Student: The target is a mammalian lipocalin/cytosolic fatty-acid binding domain-containing protein: MPAGLQSAVLGVVILVQARMAVQPDLDSQKIVGFWREVGVASDHNLALHTPKRLEGLFLTLNGANLTVKVVYNNSGSCETEKIVGSEMDVSGKFIFPGRRELQVLDTDYEHYAILRVSLHWRGSDFEVLKYFSRSLQDENEPGFWKFRELTADTGLYLVARQGRCAQLLKEVSV

The starting minibinder is: MEKFFKFLAELVDSEEDAKENLENLKKKDPKAYEVLMKFLKTGSEDLAKEVLELAKKGDNIYSLSMYAIFKHYLEQ

In silico complex, binder last:
């Protein structure tokens, strides 16, 4: 076996493993606070059209316990709920009651976060990708190209969201 | 046109949401918005394909949503 071929294959494997080993660890303390839903995507259009629509989050972290104050749009009525989840062994991955998982895929902490939300419902698994913003207003979205790469470039259904109910969480956090 | 609006209703929760998304598309991607409005008046499939190609080039969430919507609509 030629030594140059063995070295090239080994080099590729080492590079892939090094990238996995240096995947950015999330600083979970920096994701706390207010987040407004801006966009949502899924491979299933029914996952985008739920009767109780999450529009905002307020995150607090105490140890491994992530407390989420959630605001829902329930057919035009804004409702709040508090749920508590735990950080898993993988940084930025949280588990909540009902086998719902939340994973932070990408964030700059100060402007945006891209989240994967998965849940198990009646024997089926569903995944939704959500783009969240720190701002109540539409602004330049620094994570746009990453979100596009994960969603429309892979053929997902995608809708823009106004996040009208998220204002309730911002007012409380003041 | 009735077919398109029924399809859009499966993705957007309300007429109010659809209107706001269109207003924001007008601000962020006026070229795609202009062609979209012509499509809505005529139902032309050529115009729908043009909306798809214009929205594909956009750099904002409203263009992105329109690209995804028309991609799926035209695949029907």
């Amino acid at each position: 076996m030629p030594a140059g071929l063995q070295s090239a294959v080994l080099g590729v494997v080492i590079l892939v493993q090094a990238r996995m080993a240096v995947q950015p660890d999330l600083d979970s303390q920096k994701i706390v606070g207010f987040w407004r839903e801006v966009g949502v995507a899924s491979d299933h259009n029914l996952a985008l059209h739920t009767p109780k629509r999450l529009e905002g989050l307020f995150l607090t972290l105490n140890g491994a316990n992530l407390t989420v104050k959630v605001v829902y749009n329930n057919s035009g009525s804004c409702e709040t709920e508090k749920i508590v989840g735990s950080e898993m062994d993988v940084s930025g991955k949280f588990i909540f009651p009902g086998r719902r998982e939340l994973q932070v895929l990408d964030t700059d902490y100060e402007h945006y976060a891209i989240l994967r939300v998965s849940l198990h419902w009646r024997g089926s698994d569903f995944e939704v990708l959500k783009y969240f913003s720190r701002s109540l207003q539409d602004e330049n979205e620094p994570g746009f190209w990453k979100f596009r790469e994960l969603t429309a470039d892979t053929g997902l259904y995608l809708v823009a969201r106004q996040g009208r109910c998220a204002q309730l969480l911002k007012e409380v956090s003041v | 046109m009735e077919k398109f609006f029924k399809f859009l209703a499966e993705l957007v929760d309300s007429e109010e949401d659809a209107k706001e998304n269109l207003e924001n598309l007008k601000k962020k991607d006026p070229k795609a918005y202009e062609v979209l409005m012509k499509f809505l008046k005529t139902g032309s499939e050529d115009l729908a394909k043009e909306v798809l190609e214009l929205a594909k080039k956009g750099d904002n969430i409203y263009s992105l949503s329109m690209y995804a919507i028309f991609k799926h609509y035209l695949e029907q």

Where do they meet?

Tutor: The binder's helix 5 lies against a hydrophobic target patch around Phe144, Phe147 and Leu158. Its Asp13, Asp17 and Glu20 face the target's His49, Arg53 and Arg164. All structures and outcomes here are predictions, with no measurements behind them.

Student: Trial 1 changes the binder's glutamate 16 to aspartate, tyrosine 62 to serine and leucine 64 to methionine. Is predicted binding tighter, looser or the same?

Tutor: Much looser, with no reliable pose. Tyr62 originally hydrogen-bonds to target Asp138, and Leu64 nestles against the hydrophobic patch. Disturbing either could matter; Glu16 hardly makes contact.

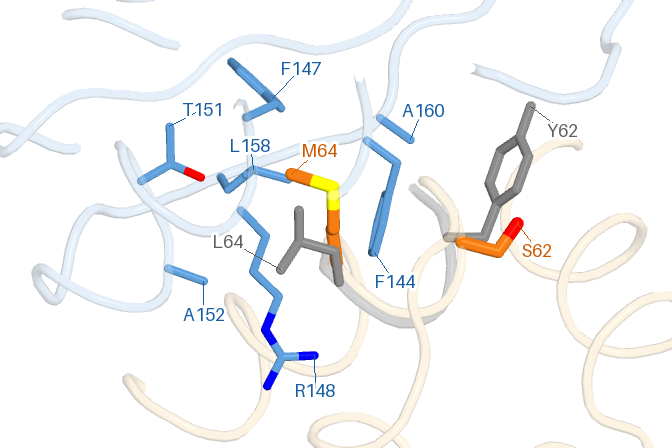
Leucine 64 to methionine and tyrosine 62 to serine, overlaid on the starting pose near target Phe144, Leu158 and Ala160, with old side chains gray, new ones orange and target residues blue. The close-ups each come from a single predicted structure, whose polar contacts are dashed; the text goes by what most predictions agree on, which may be fewer bonds.

Student: Would glutamate 10 to tyrosine, glycine 58 to aspartate and leucine 64 to glutamine be a predicted gain or loss?

Tutor: A large loss, again without a dependable pose. Glu10 and Gly58 only graze the target, so I suspect polar glutamine suits Leu64's oily surroundings poorly.

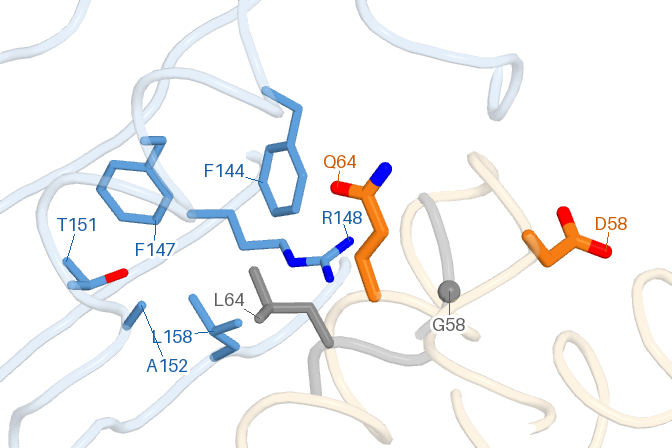
Leucine 64 to glutamine and glycine 58 to aspartate, near target Phe144, Phe147 and Arg148.

Student: Do asparagine 60 to phenylalanine and isoleucine 61 to methionine make a stronger or weaker predicted binder?

Tutor: Far weaker; no convincing pose emerges. Ile61 normally fits against target Val38, Gly39, Phe147 and Ala160. Methionine may fit badly, or Phe60 may crowd the neighborhood.

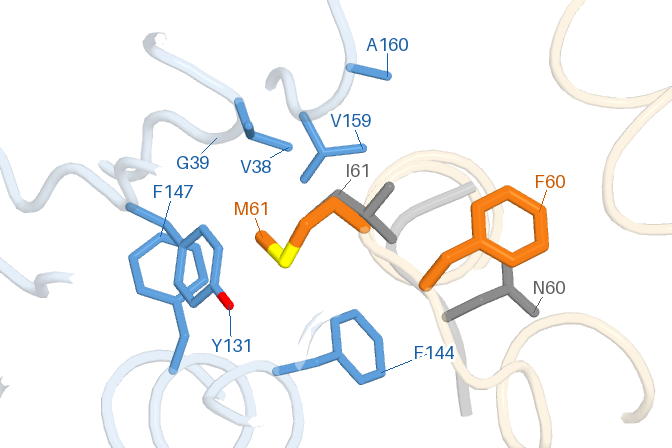
Isoleucine 61 to methionine and asparagine 60 to phenylalanine, near target Val38, Phe144 and Phe147.

Student: What is the predicted verdict on leucine 11 to methionine with serine 65 to glutamate?

Tutor: Much tighter, and this becomes the current lead. Met11 rests on target Asn45 and Tyr157, which leucine only brushes. Glu65 trades serine's hydrogen bond to the target's Leu158 backbone for one to Ala160's, perhaps through its longer reach. Either substitution could be responsible.

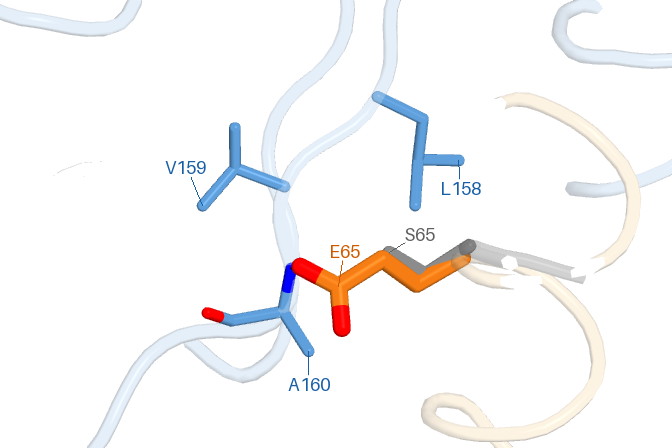
Serine 65 to glutamate, beside target Leu158, Val159 and Ala160.

Student: Are valine 12 to histidine, glutamate 20 to serine and tyrosine 67 to aspartate an expected gain or loss?

Tutor: A large loss. Ser20 gives up the salt bridge to target Arg164. Asp67 pairs with target Arg148 but loses tyrosine's contacts with Ala152 and Asp153. Near His12, hydrogen bonds to target His49 disappear.

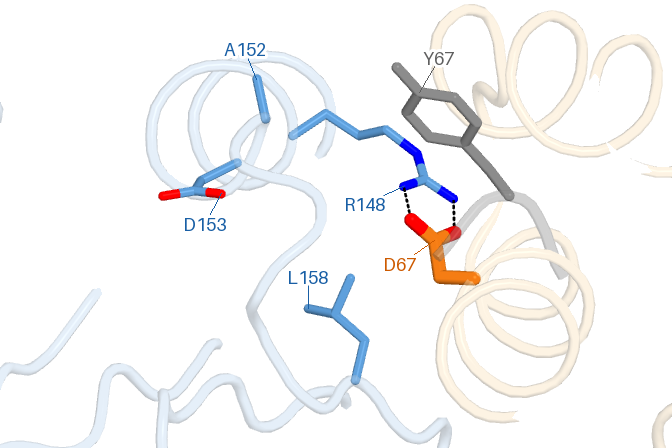
Tyrosine 67 to aspartate, near target Arg148, Ala152 and Asp153.

Student: With aspartate 13 to glutamate, glutamate 20 to methionine and alanine 68 to glutamate, is predicted binding stronger or weaker?

Tutor: Far weaker. Glu13 pairs with target arginines but drops the His49 hydrogen bond, and neutral Met20 cannot salt-bridge to Arg164. Glu68 puts a charge against target Leu158, probably an awkward match.

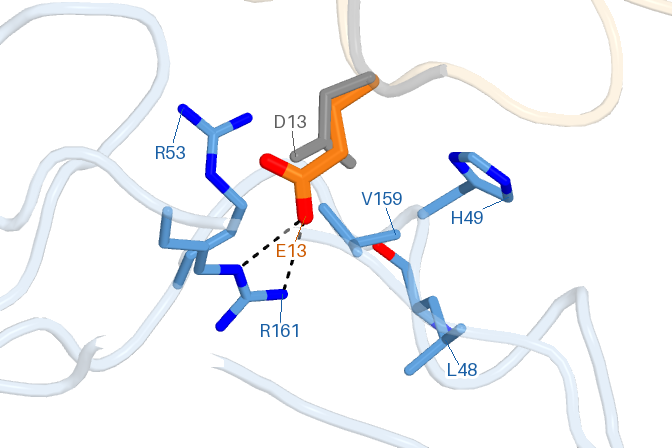
Aspartate 13 to glutamate, near target His49, Arg53 and Arg161.

Student: What verdict is computed for glutamate 20 to tyrosine with leucine 64 to phenylalanine?

Tutor: Much looser, with no trustworthy pose. Tyrosine removes the charge facing target Arg164, and phenylalanine may be the wrong shape for leucine's niche.

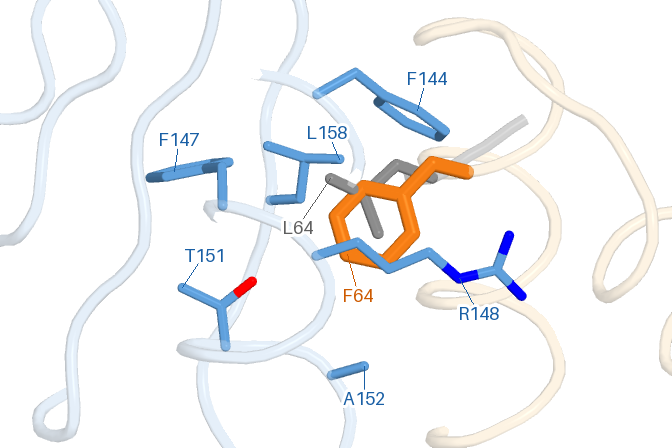
Leucine 64 to phenylalanine, among target Phe144, Phe147 and Leu158.

Student: Would isoleucine 61 to methionine with glutamate 65 to isoleucine be a modelled gain or loss?

Tutor: A large loss. Met61 moves from target Val38 and Gly39 toward Tyr131 and Phe144. Ile65 still packs against the target's strand, but its hydrocarbon side chain cannot hydrogen-bond to Ala160.

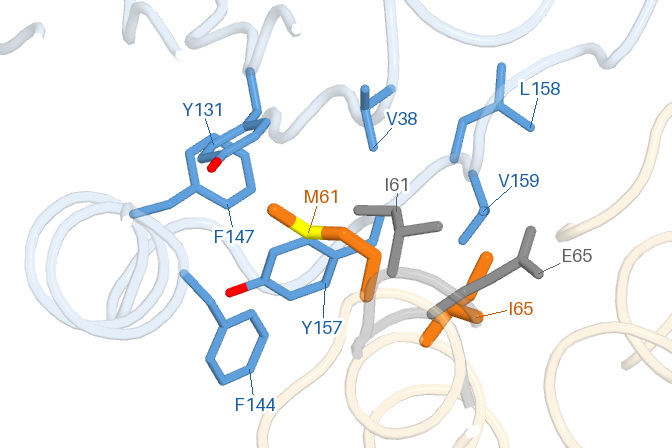
Isoleucine 61 to methionine and glutamate 65 to isoleucine, near target Val38, Phe147 and Val159.

Student: Is aspartate 13 to phenylalanine with glutamate 20 to arginine predicted to bind more strongly or weakly?

Tutor: Far more weakly, and the pose becomes uncertain. Both acids normally pair with target arginines. Phenylalanine cannot, and Arg20 would probably repel target Arg164.

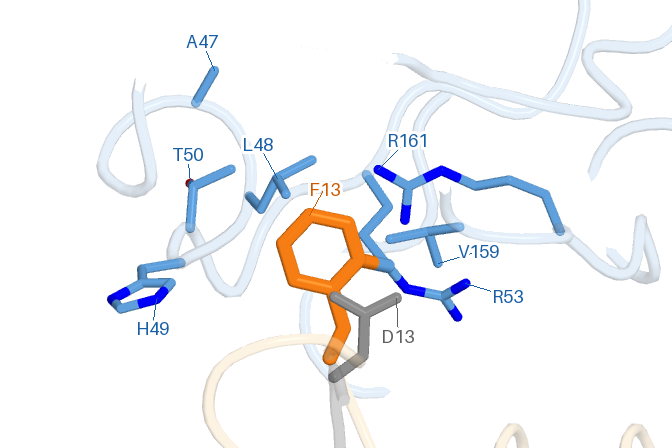
Aspartate 13 to phenylalanine, near target His49, Arg53 and Arg161.

Student: What is the predicted verdict on asparagine 24 to isoleucine, aspartate 29 to asparagine and alanine 68 to serine?

Tutor: Tighter, so these carry forward into the current lead. Ile24 settles onto target Gln162, which asparagine scarcely reaches. Ser68 adds a hydrogen bond to the target's Leu156 backbone, plausibly using its new hydroxyl. Position 29 has no lasting contact either way.

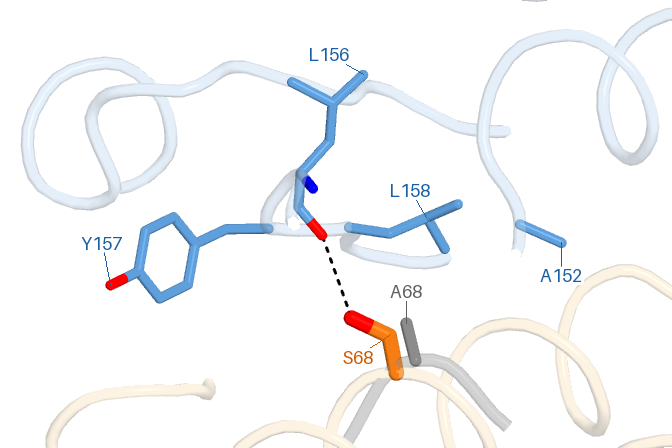
Alanine 68 to serine, near target Leu156 and Leu158.

Student: Are glutamate 20 to tyrosine and glutamate 65 to aspartate an expected gain or loss?

Tutor: A loss. Asp65 keeps the bond to target Ala160. Tyr20 exchanges the Arg164 salt bridge for packing on target Gln162, apparently displacing the binder's Ile24 and Tyr62.

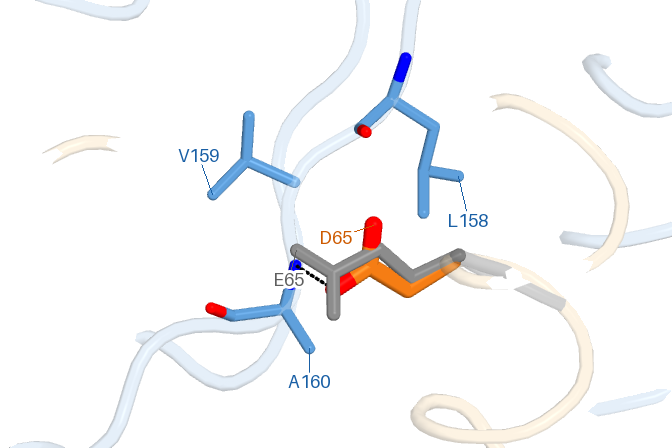
Glutamate 65 to aspartate, beside target Val159 and Ala160.

Student: Do lysine 28 to glutamate, aspartate 59 to asparagine and lysine 71 to asparagine strengthen or weaken predicted binding?

Tutor: They weaken it. Asn71 loses lysine's salt bridge to target Asp153, a plausible cause. Position 59 shifts from target Trp145 to Phe144, and position 28 loses its faint contact with Asp138.

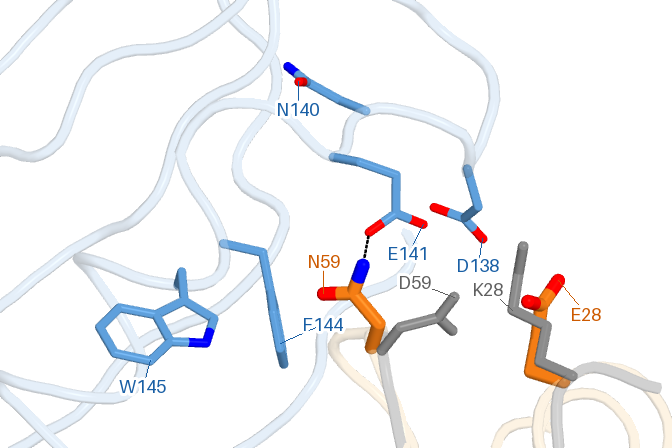
Aspartate 59 to asparagine and lysine 28 to glutamate, near target Asp138, Phe144 and Trp145.

Student: Is glutamate 10 to valine with tyrosine 62 to phenylalanine predicted to bind tighter, looser or the same?

Tutor: Much looser, and the binder shifts. Lacking the hydroxyl, Phe62 loses the hydrogen bond to target Asp138 and lies on Val159 instead. Position 10's backbone bond to target Asn45 also goes.

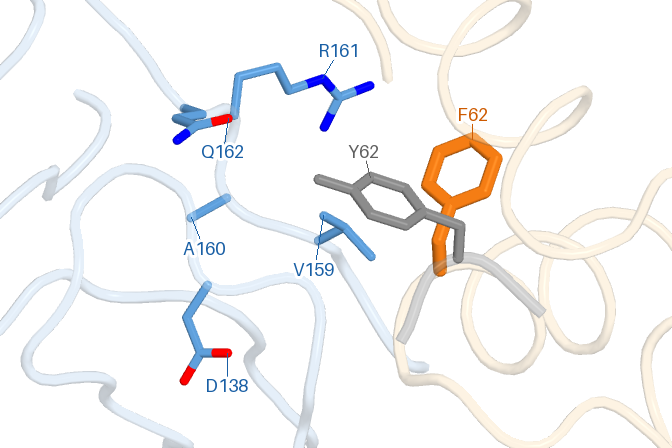
Tyrosine 62 to phenylalanine, near target Asp138, Val159 and Gln162.

Student: Would aspartate 13 to glutamate, glutamate 20 to serine and glutamate 65 to aspartate be a computed gain or loss?

Tutor: A large loss. Glu13 holds target His49 this time but releases Arg161, Ser20 loses Arg164, and Asp65 now misses its bond to Ala160. The binder's Glu16 picks up Arg164, apparently without making up the difference.

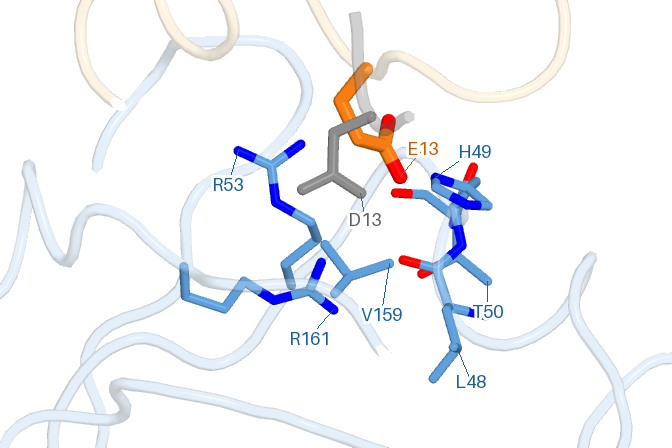
Aspartate 13 to glutamate, beside target His49, Arg53 and Arg161.

Student: Do aspartate 13 to leucine, isoleucine 61 to methionine and glutamate 65 to valine give a stronger or weaker predicted binder?

Tutor: Far weaker. Met61 keeps much of isoleucine's packing, but Leu13 forfeits the salt bridges to target Arg53 and Arg161, and Val65 the Ala160 hydrogen bond. Packing seems a poor replacement for these polar links.

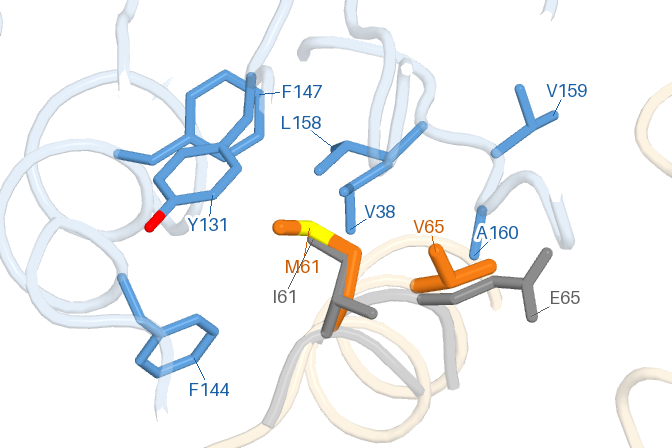
Isoleucine 61 to methionine and glutamate 65 to valine, near target Val38, Phe147 and Ala160.

Student: What verdict is predicted for aspartate 13 to glycine with isoleucine 61 to threonine?

Tutor: Much looser, with a displaced pose. Glycine has no side chain to engage the target's arginines. Smaller, more polar Thr61 stays on target Val38 but leaves Gly39, Phe147 and Ala160.

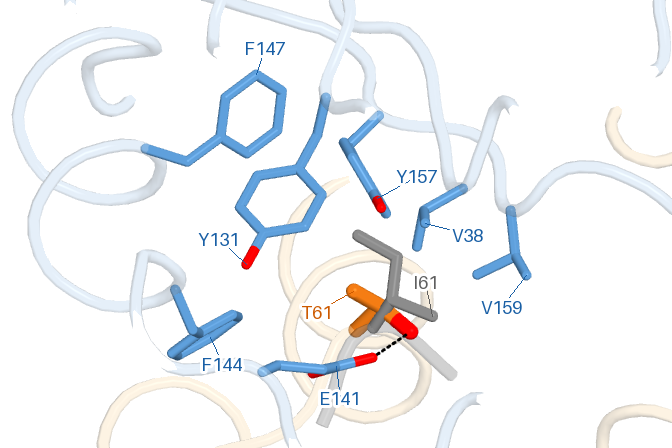
Isoleucine 61 to threonine, near target Val38, Phe144 and Phe147.

Student: Are lysine 56 to arginine and aspartate 59 to proline a predicted gain or loss?

Tutor: Neither, so the current lead stays. Pro59 still rests on target Trp145, and Arg56 keeps the backbone bond to Arg148. Its new salt bridge to target Asp153 may be offset by repulsion from Arg148 and the binder's lost Tyr62 contact with Asp138.

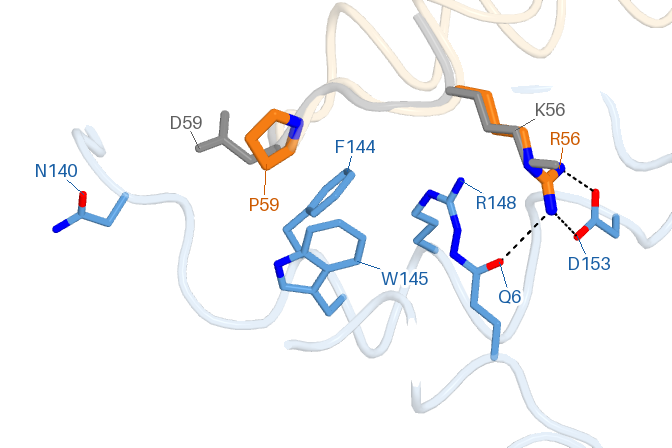
Lysine 56 to arginine and aspartate 59 to proline, near target Trp145, Arg148 and Asp153.

Student: Which design is best overall?

Tutor: Trial 10's, with Met11, Ile24, Asn29, Glu65 and Ser68. It has a confidently modelled interface and is predicted to bind far better than the start: MEKFFKFLAEMVDSEEDAKENLEILKKKNPKAYEVLMKFLKTGSEDLAKEVLELAKKGDNIYSLEMYSIFKHYLEQ

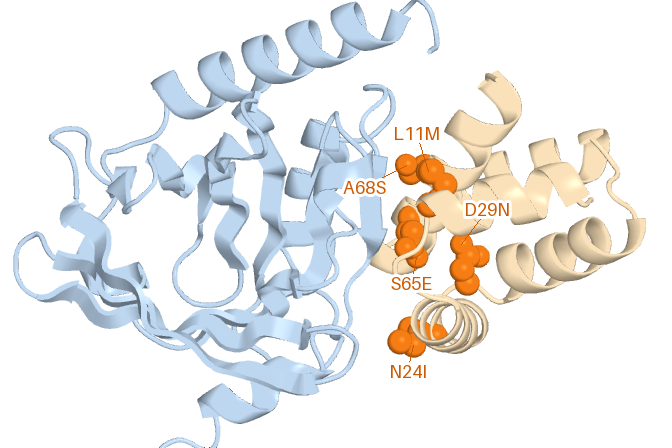
The final complex, with the target pale blue, the binder pale orange and side chains that differ from the start as orange spheres.

Student: What does this target want from a binder?

Tutor: Substitutions always come in groups here, so each preference is an inference. The predictions favor Ile61 and Leu64 on the hydrophobic patch, with Tyr62's hydroxyl reaching target Asp138. They favor hydrogen-bonding side chains, Glu65 and Ser68, along the target's backbone at Ala160 and Leu156, and added packing from Met11 and Ile24.

They also favor matched charges: the binder's Asp13, Asp17 and Glu20 facing target arginines, and its Lys71 facing Asp153. Positions 56 and 59 look more tolerant. The changes to avoid are removing those charges, reshaping positions 61 and 64, dropping the hydroxyl at 62, and making 65 purely hydrophobic.